Engineer: The target is a DUF4097 family beta strand repeat-containing protein from uncultured Acetatifactor sp.

Target sequence: MVRVFGVEKLGNLTIKTTTGAIEITGTNAANYQLSTMGGNISLRGIASDTGISAETHNGNIDCLCVGDERDYLADYHTQSGYVDVPPMSCYQGKKPLRLRTMTGGISLRFMSQAG

Starting minibinder: MKRYEYVFKFDKKDPDKTKKLPLPIEKGEPYVLEVSFDFKGKSPSADNSSVELVFDEDTGDLTITSNSKGDLSVTVVVYPENQ

Analyst: Every structure and binding outcome here is a computer prediction, not a measurement.

Engineer: The first trial swaps two binder helix residues with no steady target contact. Following Pro44Glu and Asp47Arg, how does binding compare with the start?

Analyst: It is predicted to be better, so this becomes the template, the design that new swaps build on. Arg47 forms a salt bridge with target Asp49, and binder Ala46 gains a backbone hydrogen bond to target Gly11. Glu44 makes no lasting contact. Charge pairing plausibly helps, though neither swap is isolated.

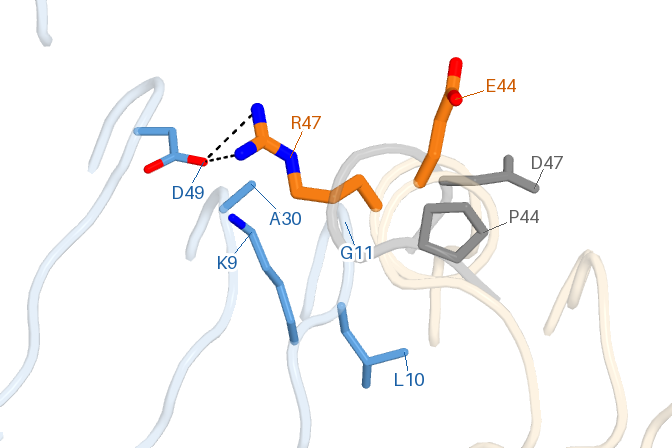
Asp47Arg and Pro44Glu, with old side chains gray, new ones orange, and target residues, including Gly11 and Asp49, blue. Only one of the repeated predictions is pictured each time, with dashes for its possible hydrogen bonds; some don't hold up in repeat predictions, and the text doesn't count them.

Engineer: Binder Ala46 rests against target Lys9, and Val51 against target Leu10. Do Ala46Ile and Val51Ile reduce the hold?

Analyst: No, the predicted hold becomes firmer, and both join the template. Ile46 touches target Lys9 and Leu10, while Ile51 leaves Leu10 but keeps its backbone bonds. Binder Ser43 gains a hydrogen bond to target Lys9, though contacts with target Phe5 and Leu13 go. The pair may seat the helix better.

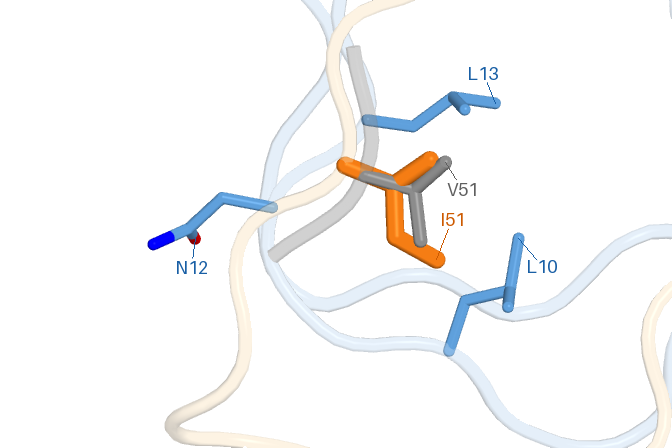
Val51Ile with target Leu10, Asn12 and Leu13.

Engineer: Binder Val32 grazes target Met1 and Arg3, while Glu57 hydrogen-bonds to the backbone of target Thr18, Thr19 and Gly20. What is the impact of Val32Leu and Glu57Lys?

Analyst: Predicted binding strength decreases sharply, so the template stays. No reliable bound arrangement emerges. Lysine cannot accept hydrogen bonds as glutamate does, which may release that target loop.

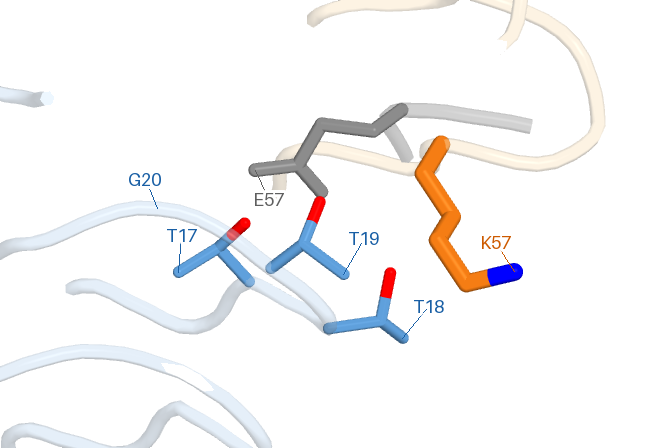
Glu57Lys with target Thr17 through Gly20.

Engineer: Binder Leu33 touches target Val2, and Val54 touches target Lys16. Would Leu33Ile and Val54Glu tighten or loosen the grip?

Analyst: Loosen it, by prediction. Both contacts persist, but Glu54 forms no salt bridge with target Lys16, and binder Glu57 stops packing against target Thr19. The contacts offer no clear cause.

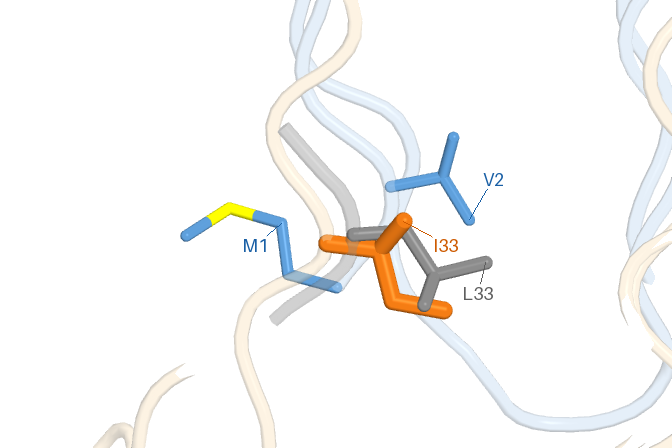
Leu33Ile with target Met1 and Val2.

Engineer: Summarise the consequence of Asp16Lys, at a position with no steady target contact, together with Leu33Ile beside target Val2.

Analyst: Greatly reduced binding is predicted. Lys16 of the binder stays uninvolved and Ile33 keeps leucine's contacts, but binder Phe37 loses target Val4 and Leu10. Poorer hydrophobic packing may contribute.

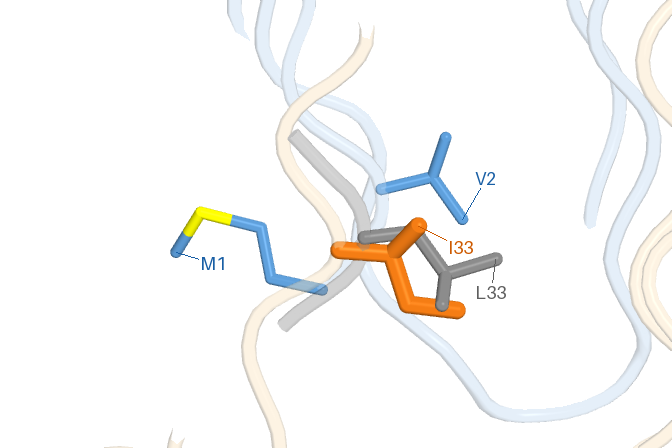
Leu33Ile beside target Met1 and Val2.

Engineer: Binder Val7 also lacks a steady target partner. Would Val7Thr with Leu33Ile make the binder better?

Analyst: Probably not; it looks far worse in the model. Thr7 gains no partner and Ile33 keeps its contacts, while hydrogen bonds to target Lys9 and the Asn28 backbone disappear. A polar threonine or a differently branched isoleucine might shift the binder's sheet.

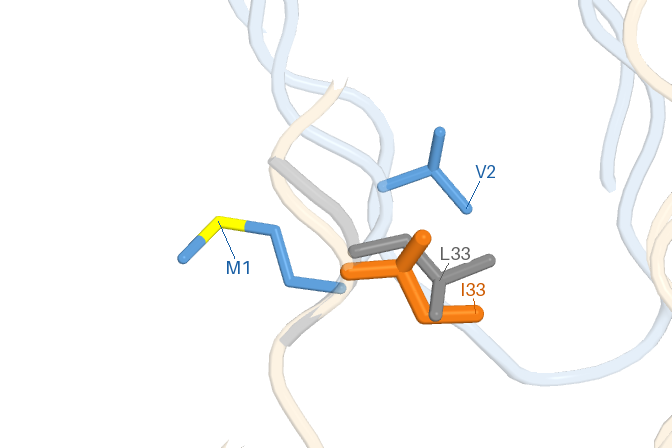
Leu33Ile near target Met1 and Val2.

Engineer: Binder Val35 pairs with the backbone of target Arg3, and Glu81 brushes target Met1. Following Val35Glu and Glu81Ile, how does binding compare?

Analyst: It is predicted to be worse than the template's. Glu35 keeps the backbone bond and meets target Val4, while Ile81 has no stable contact. A charge against that hydrophobic valine may be costly.

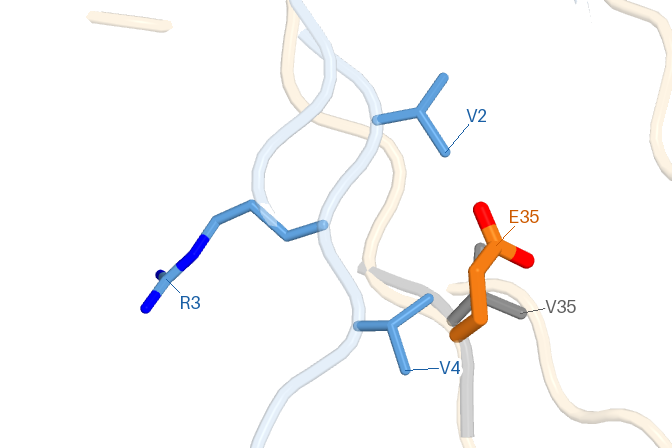
Val35Glu with target Val2, Arg3 and Val4.

Engineer: In the template, Arg47 reaches target Lys9, Leu10, Asn28, Ala30 and Asp49, and Leu33 meets target Val2. Do Leu33Val and Arg47Gln reduce the hold?

Analyst: Yes, the computed hold is greatly reduced. Gln47 contacts only target Lys9, and Val33 loses target Val2. Neutral glutamine cannot replace the salt bridge, and both side chains are probably too short.

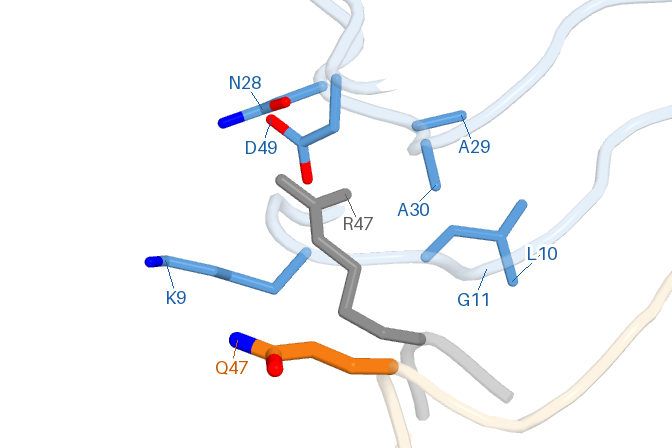
Arg47Gln with target Lys9, Asn28 and Asp49.

Engineer: Binder Tyr31 lies against target Met1, and Phe55 pairs with the backbone of target Lys16. What impact do Tyr31Met and Phe55Leu have?

Analyst: Predicted binding strength falls steeply. Met31 keeps its backbone bond to target Met1 but loses the packing, while Leu55 adds a backbone bond to target Thr18. The aromatic rings may give support that extra bonding cannot replace.

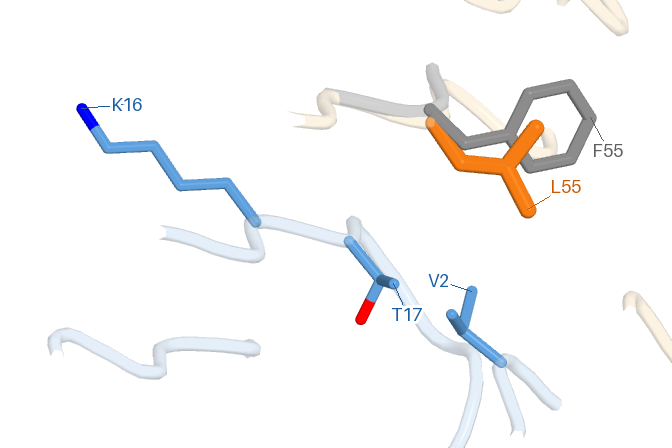
Phe55Leu with target Val2, Lys16 and Thr17.

Engineer: Binder Val32 skims target Met1 and Arg3, and Arg47 bridges to target Asp49. Would Val32Ile with Arg47Gln tighten or loosen the grip?

Analyst: Loosen it greatly, the model predicts. Ile32 makes fuller contact with both partners, but Gln47 only grazes target Lys9 and Gly11. Losing arginine's network probably outweighs the added packing.

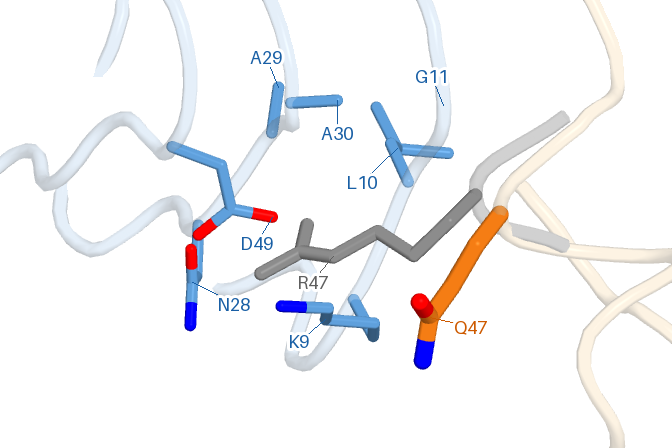
Arg47Gln with target Lys9, Gly11 and Asp49.

Engineer: Binder Tyr31 touches target Met1, as Glu81 faintly does. Summarise the consequence of Tyr31Arg and Glu81Arg.

Analyst: Much weaker predicted binding. Arg31 retains only the backbone bond, and Arg81 finds no steady partner. Arginine likely suits the target's hydrophobic methionine less well than a tyrosine ring.

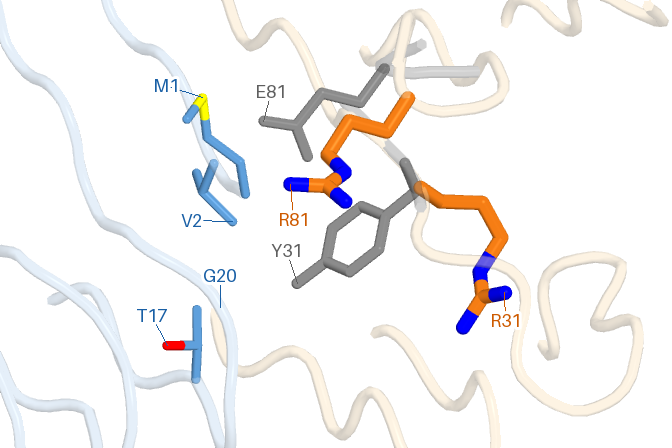
Tyr31Arg and Glu81Arg with target Met1, Val2, Thr17 and Gly20.

Engineer: Would Leu33Ile, against target Val2, make the binder better alongside Gln83Asn, at a terminus without steady target contact?

Analyst: Probably not; the prediction is far worse. Neither position changes its contacts, yet binder Phe37 again loses target Val4 and Leu10. With so mild a partner swap, suspicion falls on isoleucine's branching near the backbone, though it is not tested alone.

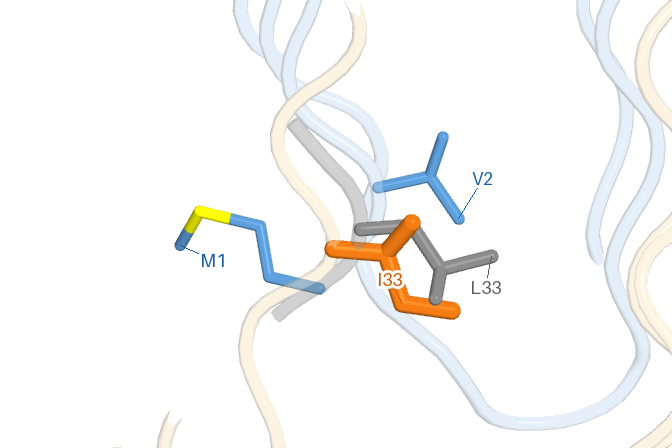
Leu33Ile alongside target Met1 and Val2.

Engineer: Binder Glu52 touches target Thr14 and forms a salt bridge with target Lys16. Following Glu52Asp and Leu33Ile, how does binding compare?

Analyst: It is predicted to be far worse than the template's. Ile33 keeps its contacts, but Asp52 loses the bridge and binder Phe37 loses target Leu10. Aspartate has the same charge but probably too little reach.

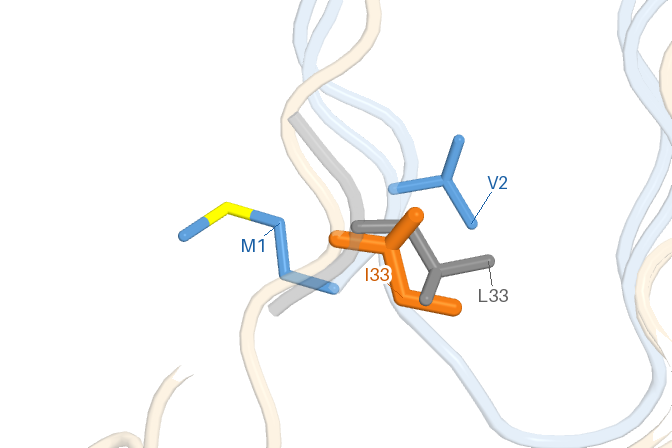
Leu33Ile next to target Met1 and Val2.

Engineer: Binder Val35 bonds to target Arg3, and Glu57 to the target's Thr18 loop. Do Val35Ile and Glu57Val reduce the hold?

Analyst: Yes, the expected hold drops greatly. There is no trustworthy placement to read contacts from, but valine's side chain cannot hydrogen-bond, so the loop may lose its anchor.

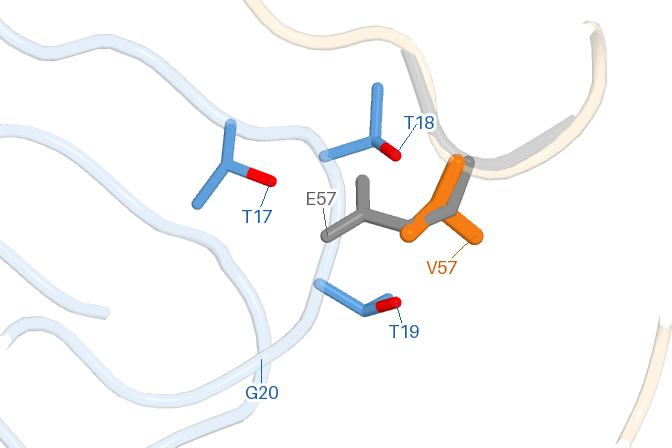
Glu57Val with target Thr17 through Gly20.

Engineer: Binder Tyr31 covers target Met1, while Glu57 holds that same loop. Identify the impact of Tyr31Phe and Glu57Met.

Analyst: Computed binding strength decreases sharply. Phe31 loses the packing against target Met1. Met57 touches target Thr19 and bonds to Thr18 through its own backbone, but glutamate's network is gone. Either loss could matter.

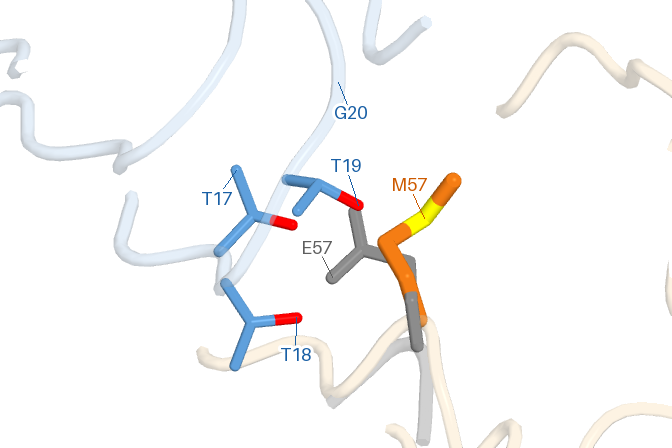
Glu57Met with target Thr17 through Gly20.

Engineer: Binder Glu52 and Phe55 both engage target Lys16, by charge and by backbone respectively. Would Glu52Asp and Phe55Tyr tighten or loosen the grip?

Analyst: Loosen it, in the model. Tyr55 keeps the backbone bond, while Asp52 hydrogen-bonds to target Thr14 but again misses the salt bridge. That fits a need for length at 52, without clearing the tyrosine.

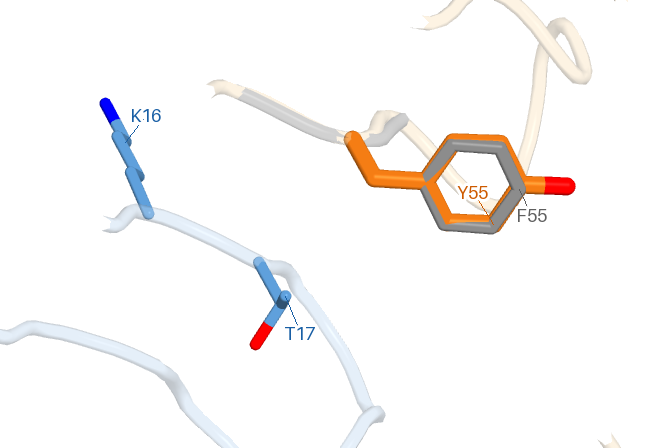
Phe55Tyr with target Lys16 and Thr17.

Engineer: Binder Leu33 sits against target Val2, and Arg47 links target Asn28 and Asp49. Summarise the consequence of Leu33Lys and Arg47Ile.

Analyst: Greatly reduced predicted binding, with no dependable arrangement of the complex. The pair plausibly puts charge at a hydrophobic spot while removing it from a polar one.

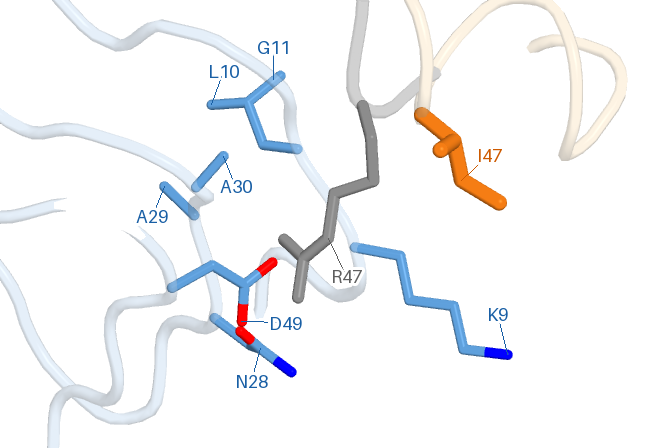
Arg47Ile with target Lys9, Asn28 and Asp49.

Engineer: Binder Glu34 forms a salt bridge with target Arg3, and Tyr31 leans on target Met1. Would Tyr31Phe with Glu34Arg make the binder better?

Analyst: Probably not; it is modelled as far worse. Arg34 loses the bridge and touches target Phe5 instead, perhaps repelled by the target's arginine. Phe31 again lacks the methionine packing, hinting that tyrosine's hydroxyl helps position the ring.

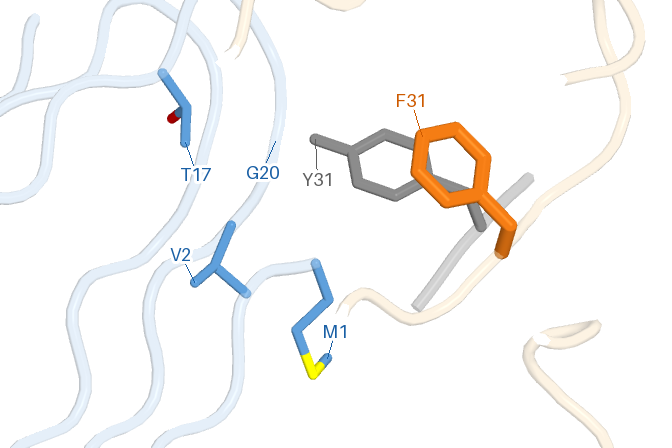
Tyr31Phe with target Met1, Val2, Thr17 and Gly20.

Engineer: Binder Ser43 hydrogen-bonds to target Lys9, and Phe55 to the backbone of target Lys16. Following Ser43Glu and Phe55Gly, how does binding compare?

Analyst: It is predicted to be far worse than the template's. Glu43 gains a salt bridge to target Lys9, but that lysine now lies near the like charge of binder Arg47. Gly55 keeps its backbone bond, though its flexibility may unsettle the strand, and binder Glu57 loses its bond to target Thr19.

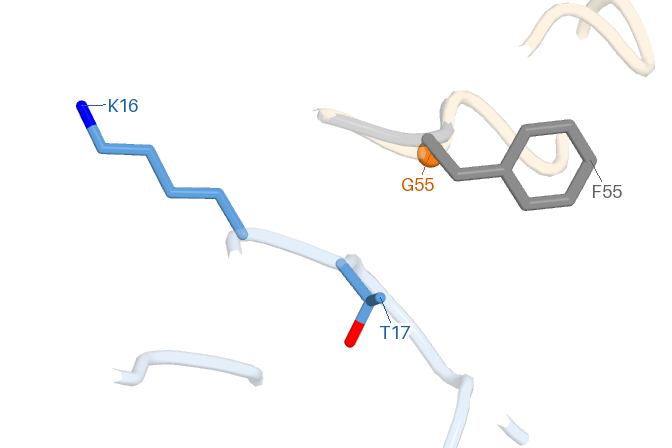
Phe55Gly with target Lys16 and Thr17.

Engineer: Which design is best overall?

Analyst: By prediction, the template from the second trial, carrying Pro44Glu, Ala46Ile, Asp47Arg and Val51Ile.

Final sequence: MKRYEYVFKFDKKDPDKTKKLPLPIEKGEPYVLEVSFDFKGKSESIRNSSIELVFDEDTGDLTITSNSKGDLSVTVVVYPENQ

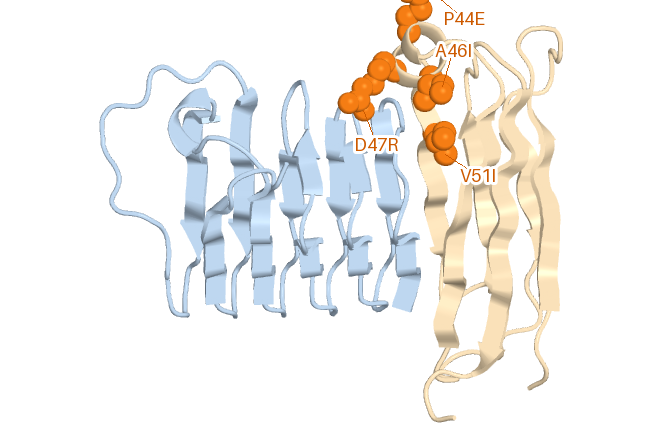
The final complex, with the target pale blue, the binder pale orange and side chains that differ from the start as orange spheres.

Engineer: What does this target want from a binder?

Analyst: The predictions favor two binder strands pairing backbone to backbone with the target: residues 31 to 35 along target Met1 to Arg3, and 49 to 55 along target Asn12 to Lys16. For packing, they favor binder Tyr31 against target Met1, Leu33 against target Val2, and Phe37 and Ile46 around target Leu10, with binder Phe55 retained.

They also favor long, charged binder side chains: Arg47 for target Asp49 and Asn28, Glu34 for target Arg3, Glu52 for target Lys16, and Glu57 for the backbone of the target's Thr18 loop.

Because swaps come in pairs, each preference is an inference. The predictions argue against shortening, neutralising or reversing those charges, replacing Tyr31 or Leu33 even with close relatives, adding charge at binder position 35, or putting glycine at 55.